Substitutions in a minibinder against a DNA polymerase III delta subunit-like protein

The target was the DNA polymerase III delta subunit-like C-terminal domain-containing protein from Candidatus Portnoybacteria.

Target sequence, possibly a single domain of the protein: MFIYQWRNLLQLKDLMARRVPYGALAKRSMLHPFVVRKTVAQLNDFSLEVLKKNYQFWQDLELVVKSGAVDAKQALVNAVLTI

Starting minibinder sequence: MIEELKQEAKKAVDEYADYIKKTSDRMDELESSEDDDDQEELFDLRNELLKLSLKIFSLKDELKEAIKAAQ

Co-folded model of the target and the binder:
Amino acid sequence: MFIYQWRNLLQLKDLMARRVPYGALAKRSMLHPFVVRKTVAQLNDFSLEVLKKNYQFWQDLELVVKSGAVDAKQALVNAVLTI
Amino acid sequence: MIEELKQEAKKAVDEYADYIKKTSDRMDELESSEDDDDQEELFDLRNELLKLSLKIFSLKDELKEAIKAAQ
Repeated sequence: MFIYQWRNLLQLKDLMARRVPYGALAKRSMLHPFVVRKTVAQLNDFSLEVLKKNYQFWQDLELVVKSGAVDAKQALVNAVLTI
Repeated sequence: MIEELKQEAKKAVDEYADYIKKTSDRMDELESSEDDDDQEELFDLRNELLKLSLKIFSLKDELKEAIKAAQ
């Protein structure tokens, strides 16, 4: 839920950095070709470092929410304010 | 200042949570569709969620830097 598009961006950025040709991206990523096209258009907006940091932050948050300890909104407030 | 950044972050969290509440049922409907227009709508909904999530992360980063600078 939280990480869907962050995961797509990171996955495609990594595949392109590994020189996977555009025509193979959908098969290699298991993403719909429309999603690949739109996501590739976004890749220049983000460095690999930014994608990694966002992916990790949102993945950790998703795990906390799935544990049932707190609701999603409270988990997010806590994660942002406890740095 | 730090308190102002905290309030902005709380507001951004509220906007994110409200967006999920408004759109989650529609996203679930669209996820099973094979229609190209529906998949385009799904991407647009998810892309707006991405923008909101980036705003939250950016404010978190600004708050971290502001606290560090105050030390």

All structures and outcomes here were computed, and none was measured.

The first trial made Asp14Val+Arg46Phe in the starting design, the initial incumbent. With these substitutions in place, the target was predicted to be engaged less well. On binder helix 1, valine gave up the salt bridge to target Lys73, although binder Asp18 formed one instead. On helix 2, Arg46 had hydrogen-bonded to target Tyr4 and rested against it, whereas phenylalanine lay against target Gln5, Trp6 and Leu9. Either lost polar interaction may have mattered.

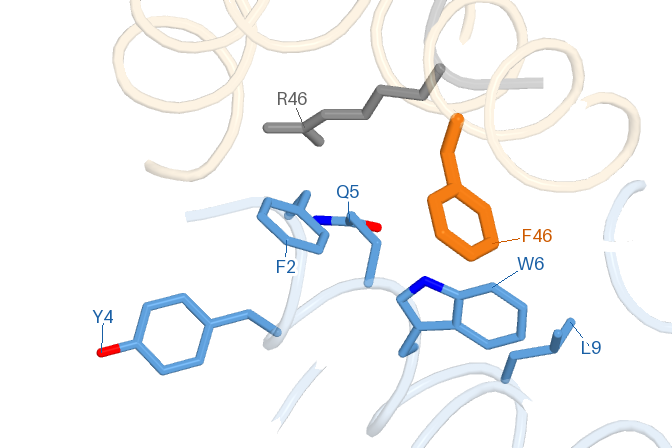
Arg46Phe, with the old side chain in gray, the new one in orange and target Phe2, Tyr4, Gln5, Trp6 and Leu9 in blue. Dashes in these pictures mark polar contacts in a single prediction; the discussion ignores those that don't recur across predictions.

The second trial made Glu40Ser+Leu50Gly on helix 2, and predicted engagement of the target waned sharply. Serine kept the contact with target Phe34. Leu50 had nestled against target Gln5, Trp6 and Leu9, but glycine offered only a backbone hydrogen bond to Trp6. Removing that hydrophobic side chain was the likelier cause, and glycine also tends to destabilize helices.

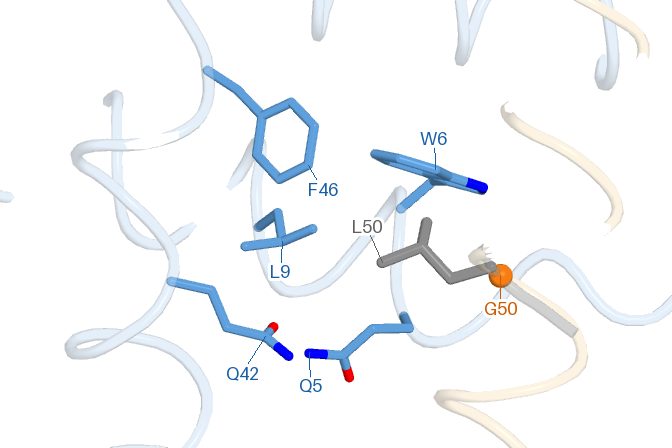
Leu50Gly beside target Gln5, Trp6, Leu9, Gln42 and Phe46.

In the third trial, the modelled affinity of Asn47Met+Lys60Tyr was about the same as the incumbent's. Methionine exchanged a hydrogen bond to target Gln42 for contact with Gln5. Farther along helix 2, tyrosine kept the lysine's contacts with target Phe57 and Val80 and also reached Ala79 and Ile83. A gain may have offset a loss, or neither mattered much. The pair was not kept.

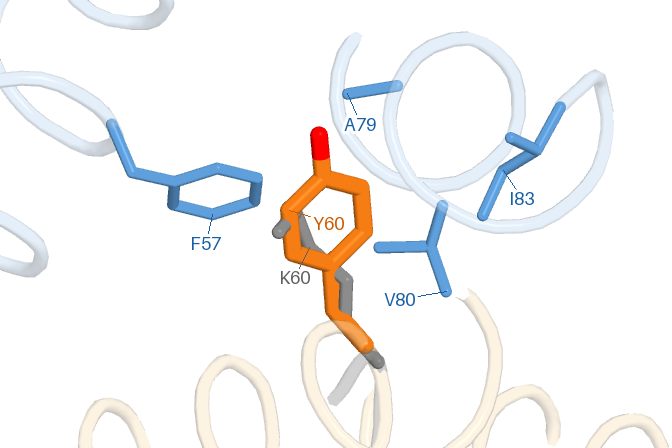
Lys60Tyr with target Phe57, Ala79, Val80 and Ile83.

As a result of Phe43Arg+Leu50Phe, the fourth trial, predicted affinity decreased greatly. Binder Phe43 had lain against target Phe34 and Lys38, and Leu50 against the patch around target Trp6. The variant could not be placed reliably, so its contacts were unknown. Arginine might have been repelled by target Lys38, or the rigid phenylalanine might not have fitted the leucine's space.

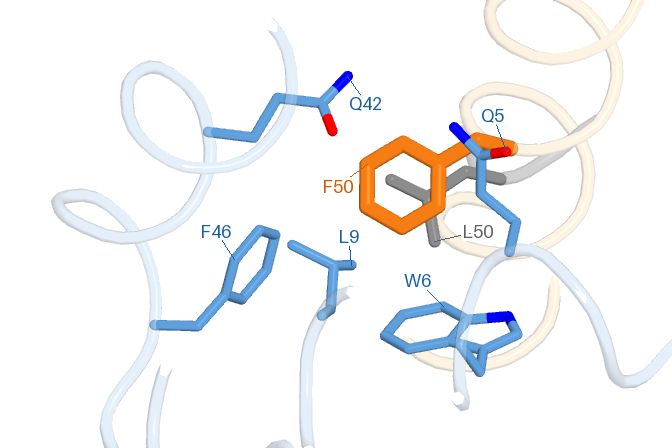
Leu50Phe near target Gln5, Trp6, Leu9, Gln42 and Phe46.

With Gln39Leu+Asn47Thr in place in the fifth trial, the target was engaged about as well as by the incumbent, according to the prediction. Gln39, on helix 2, had only grazed target Phe34, while leucine settled against both His32 and Phe34. Threonine preserved the hydrogen bond to target Gln42. Elsewhere, packing against target Phe2 and Tyr4 diminished, perhaps cancelling any benefit. The starting design stayed.

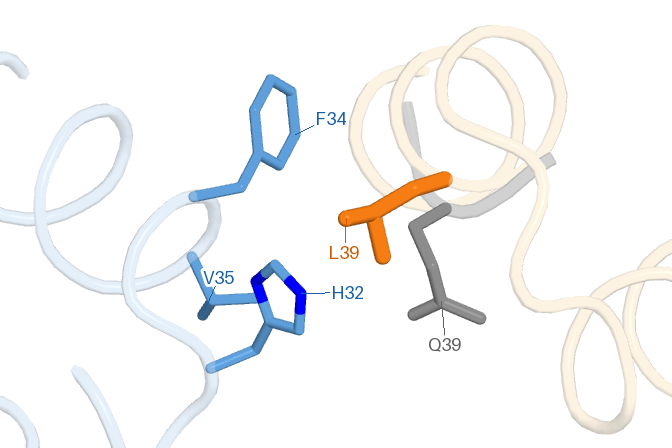
Gln39Leu alongside target His32, Phe34 and Val35.

The sixth trial made Ile56Val on helix 2, and computed engagement of the target intensified. Isoleucine had touched target Trp58 and Leu76, whereas valine, one carbon smaller, kept only Trp58. Binder Val13 also shifted from target Val77 to Val80. These contacts did not readily explain the gain, though a smaller side chain may have let the helices settle more comfortably. This variant became the incumbent.

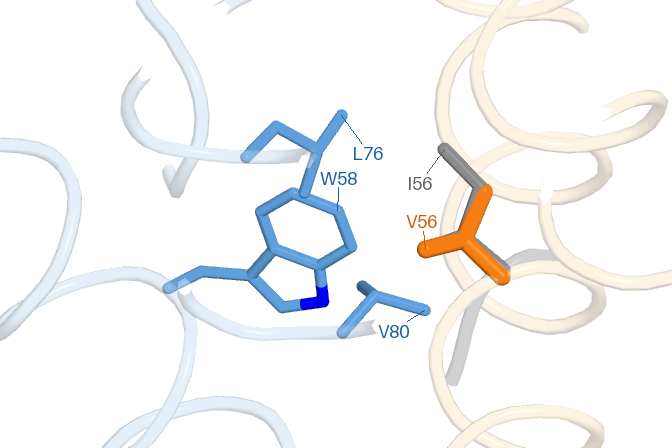
Ile56Val with target Trp58, Leu76 and Val80.

In the seventh trial, the expected affinity of Leu50Glu+Ser53Asp was far lower than the incumbent's. Leu50 had covered the patch around target Trp6, while Ser53, a helical turn away, had hydrogen-bonded to that tryptophan and touched target Trp58. No dependable bound arrangement emerged for the variant. Burying carboxylates against a largely nonpolar surface is costly, which probably counted against this pair.

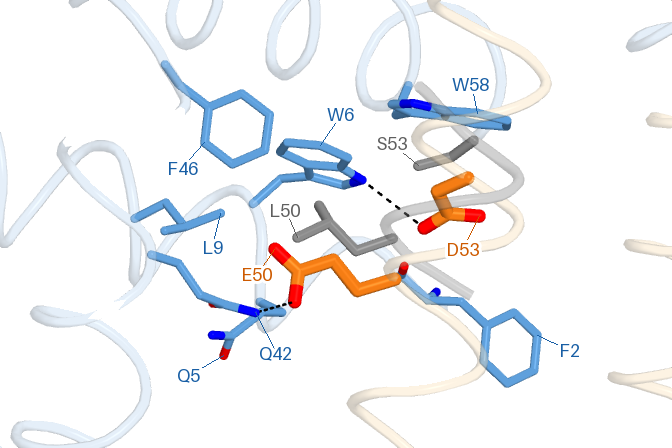
Leu50Glu+Ser53Asp among target residues including Gln5, Trp6, Leu9 and Trp58.

After Phe57Ser, the eighth trial, predicted affinity held. The binder's phenylalanine, on helix 2, had leaned on target Lys53, Asn54 and Phe57. Serine instead hydrogen-bonded to target Asn54, and binder Asp61 gained a salt bridge to target Lys53. The large ring thus appeared dispensable, possibly because new contacts compensated for it. The incumbent was unchanged.

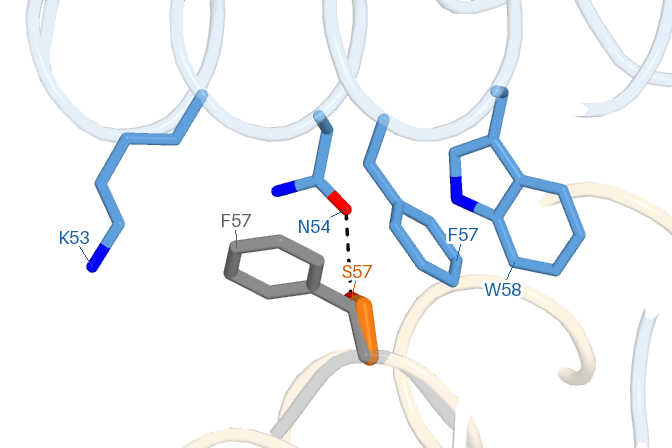
Binder Phe57Ser facing target Lys53, Asn54, Phe57 and Trp58.

With Val13Tyr in place in the ninth trial, the target was predicted to be engaged worse than by the incumbent. Valine, on helix 1, had sat against target Leu76 and Val80, but tyrosine reached to Trp58 and Ala72. Binder Tyr16 and Ala17 lost their respective contacts with target Leu76 and Lys73, suggesting that the bulky ring displaced this stretch of helix.

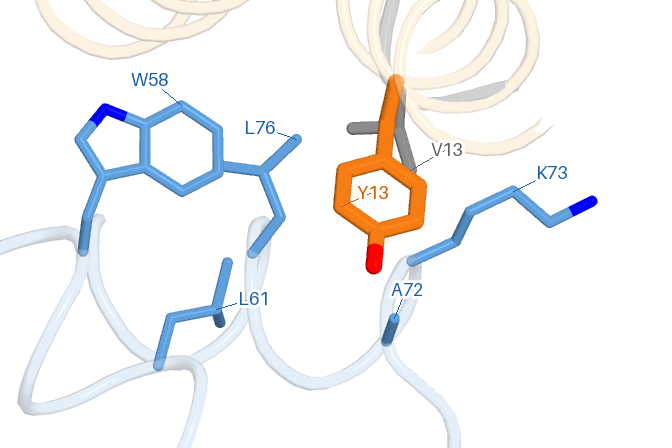
Val13Tyr, with the old binder laid onto the new pose, near target Trp58, Leu61, Ala72, Lys73 and Leu76.

The tenth trial made Phe43Trp on helix 2, and modelled engagement persisted essentially unchanged. Tryptophan retained the contacts with target Gln5, Phe34 and Lys38 and added Gln42, while binder Glu40 formed a salt bridge with target Lys38. Phenylalanine apparently already supplied what this site could reward, and it was retained.

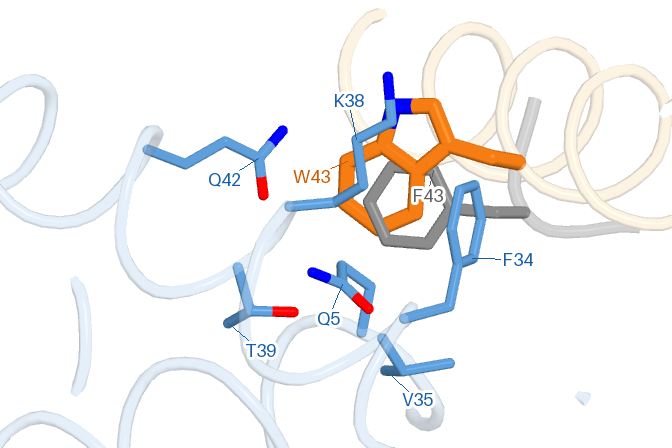
Phe43Trp amid target residues including Gln5, Phe34, Lys38 and Gln42.

In the eleventh trial, the computed affinity of Ser53Phe fell far below the incumbent's. The serine had fitted against target Trp6 and Trp58, hydrogen-bonding to the former, and the variant yielded no trustworthy complex. An aromatic ring might seem a natural partner for tryptophans, but there was probably no room for one at this point on helix 2.

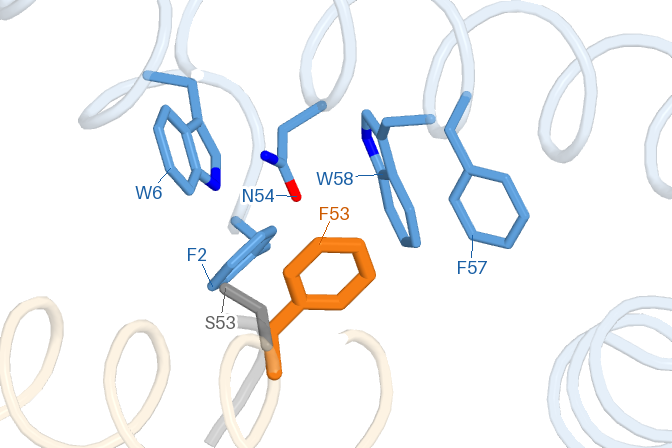
Ser53Phe near target Phe2, Trp6, Asn54, Phe57 and Trp58.

As a result of Lys6Arg+Phe57Thr, the twelfth trial, predicted affinity increased. On helix 1, lysine had scarcely reached target Leu81, whereas arginine hydrogen-bonded to its backbone. Threonine gave up the ring's contact with target Lys53 but hydrogen-bonded to target Asn54 and fitted against Asn54, Phe57 and Trp58, a mixed surface plausibly suited to its hydroxyl and methyl groups. Binder Leu50 also reached target Phe46, and binder Asp61 paired with target Lys53. Neither substitution could be credited alone, and both entered the incumbent.

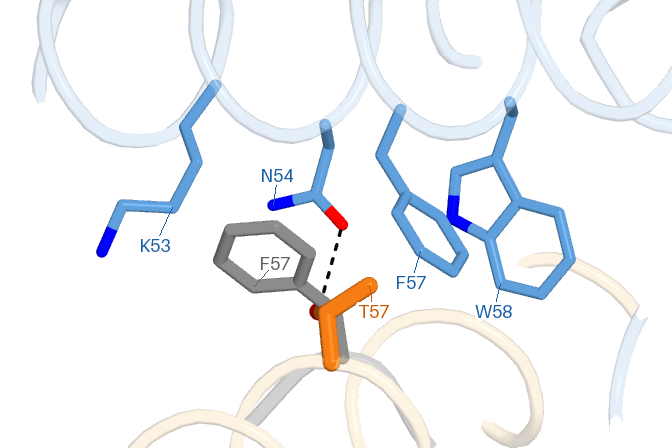
Binder Phe57Thr facing target Lys53, Asn54, Phe57 and Trp58.

With Asp36Glu+Thr57Val in place in the thirteenth trial, the target was expected to be engaged about as well as by the incumbent. Position 36 on helix 2 made no lasting target contact with either side chain. Valine, similar in shape to threonine, kept its packing and added target Lys53 but lost the hydrogen bond to target Asn54. That bond therefore seemed inessential. The pair was not carried forward.

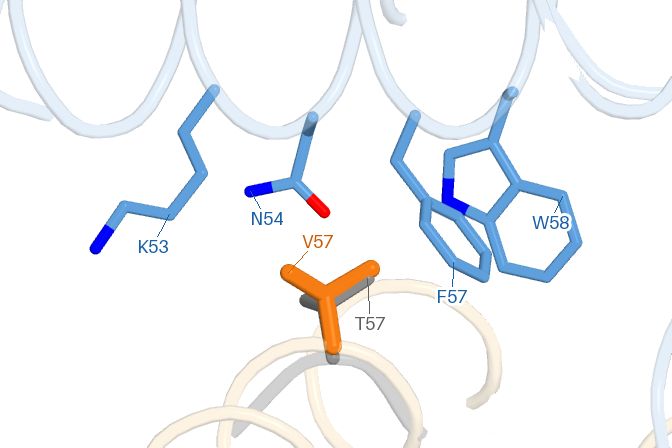
Thr57Val beside target Lys53, Asn54, Phe57 and Trp58.

The fourteenth trial made Lys10Leu+Ser53Gly, and predicted engagement intensified. On helix 1, lysine had touched target Leu81, while leucine met the nonpolar Val77 and Val80. Glycine surrendered the hydrogen bond to target Trp6 and only brushed Asn54 and Trp58. Binder Ala9 and Lys60 gained contacts near the target's C terminus, although binder Arg6 and Arg46 lost their hydrogen bonds to the target. Better hydrophobic packing, a closer approach permitted by glycine, or both may have outweighed those losses. The variant became the incumbent.

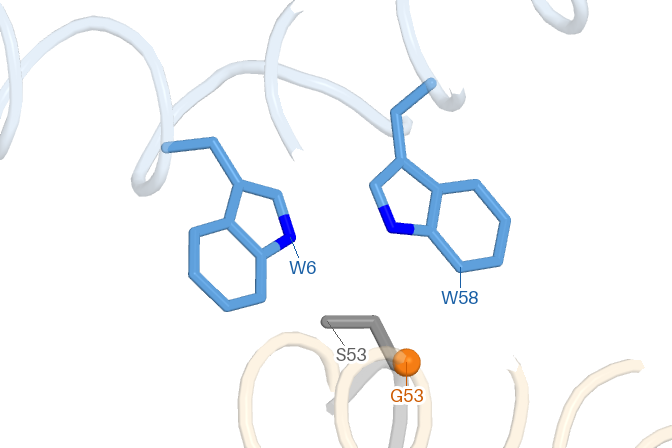
Ser53Gly next to target Trp6 and Trp58.

In the fifteenth trial, the modelled affinity of Ala17Phe+Arg46Lys was far lower than the incumbent's. Alanine, on helix 1, had touched target Lys73, and phenylalanine added Phe2, Ala72 and Leu76. However, binder Ala9 and Leu10 came away from target Val80, and binder Ile20 from target Phe2. Lysine kept little of the arginine's contact with target Tyr4. The ring may have wedged helix 1 out of position, but its effect could not be separated from the lysine's.

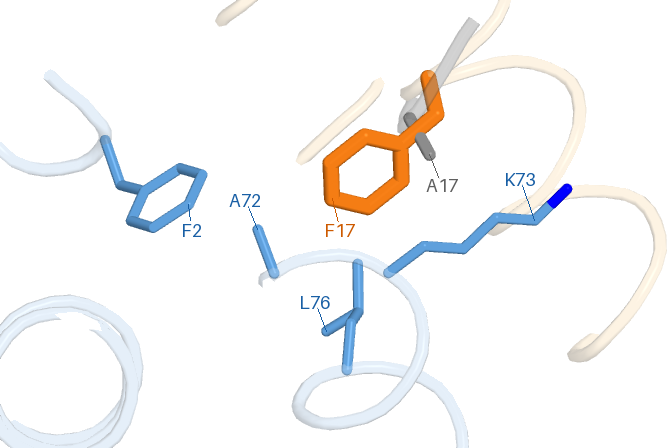
Ala17Phe with target Phe2, Ala72, Lys73 and Leu76.

After Ile20Leu+Lys60Phe, the sixteenth trial, computed affinity held. Leucine, on helix 1, met target Phe2 as isoleucine had. Phenylalanine kept the lysine's contacts with target Phe57, Ala79 and Ile83 and added Val80, while binder Leu50 lost target Phe46. The hydrocarbon portion of lysine may already have served this patch adequately, and the incumbent stayed.

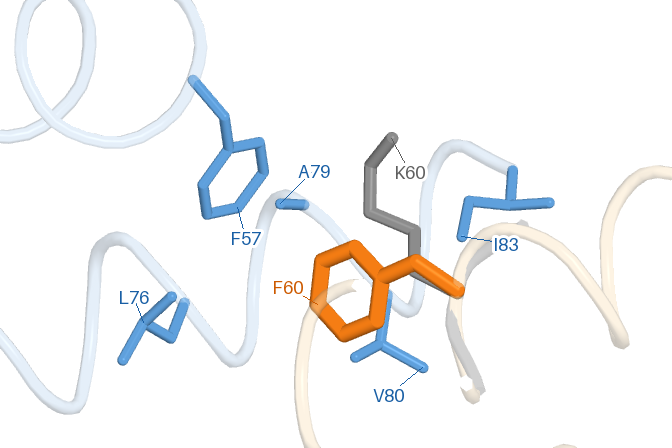
Lys60Phe against target Phe57, Leu76, Ala79, Val80 and Ile83.

The best design overall came from the fourteenth trial and carried Lys6Arg+Lys10Leu+Ser53Gly+Ile56Val+Phe57Thr. It was predicted to bind far better than the starting design, and its interface was modelled with confidence.

Final sequence: MIEELRQEALKAVDEYADYIKKTSDRMDELESSEDDDDQEELFDLRNELLKLGLKVTSLKDELKEAIKAAQ

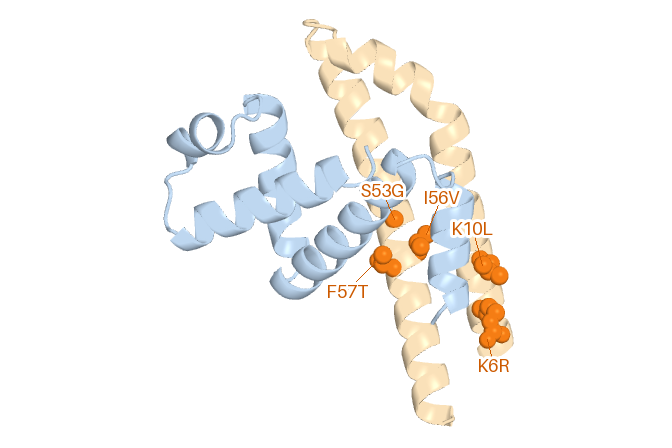
The whole final complex, with the target in pale blue, the binder in pale orange and side chains that differ from the start as orange spheres.

On helix 1, the predictions favored compact nonpolar side chains, with binder Ala9, Leu10 and Val13 covering target Leu76, Val77 and Val80. Binder Ala17 and the acidic Asp14 met target Lys73, while binder Tyr16 and Ile20 covered target Phe2.

On helix 2, they favored Leu50 against target Gln5, Trp6, Leu9 and Phe46, followed by small residues near target Trp58: glycine or serine at binder position 53, valine at 56, and threonine or valine at 57. Either phenylalanine or tryptophan served at 43, against target Phe34 and Lys38. Binder Arg46 was best left beside target Tyr4, though it was only ever replaced alongside another substitution.

The predictions argued against aromatic bulk at binder positions 13 and 53. Less certainly, since the evidence came from paired substitutions, they also disfavored a ring at 17, an acid at 53, and glycine, phenylalanine or glutamate at 50. Larger rings at 43 and 60 added contacts without an evident gain. Overall, the predictions favored a close hydrophobic fit, with small side chains where the binder's helices approached the target most closely.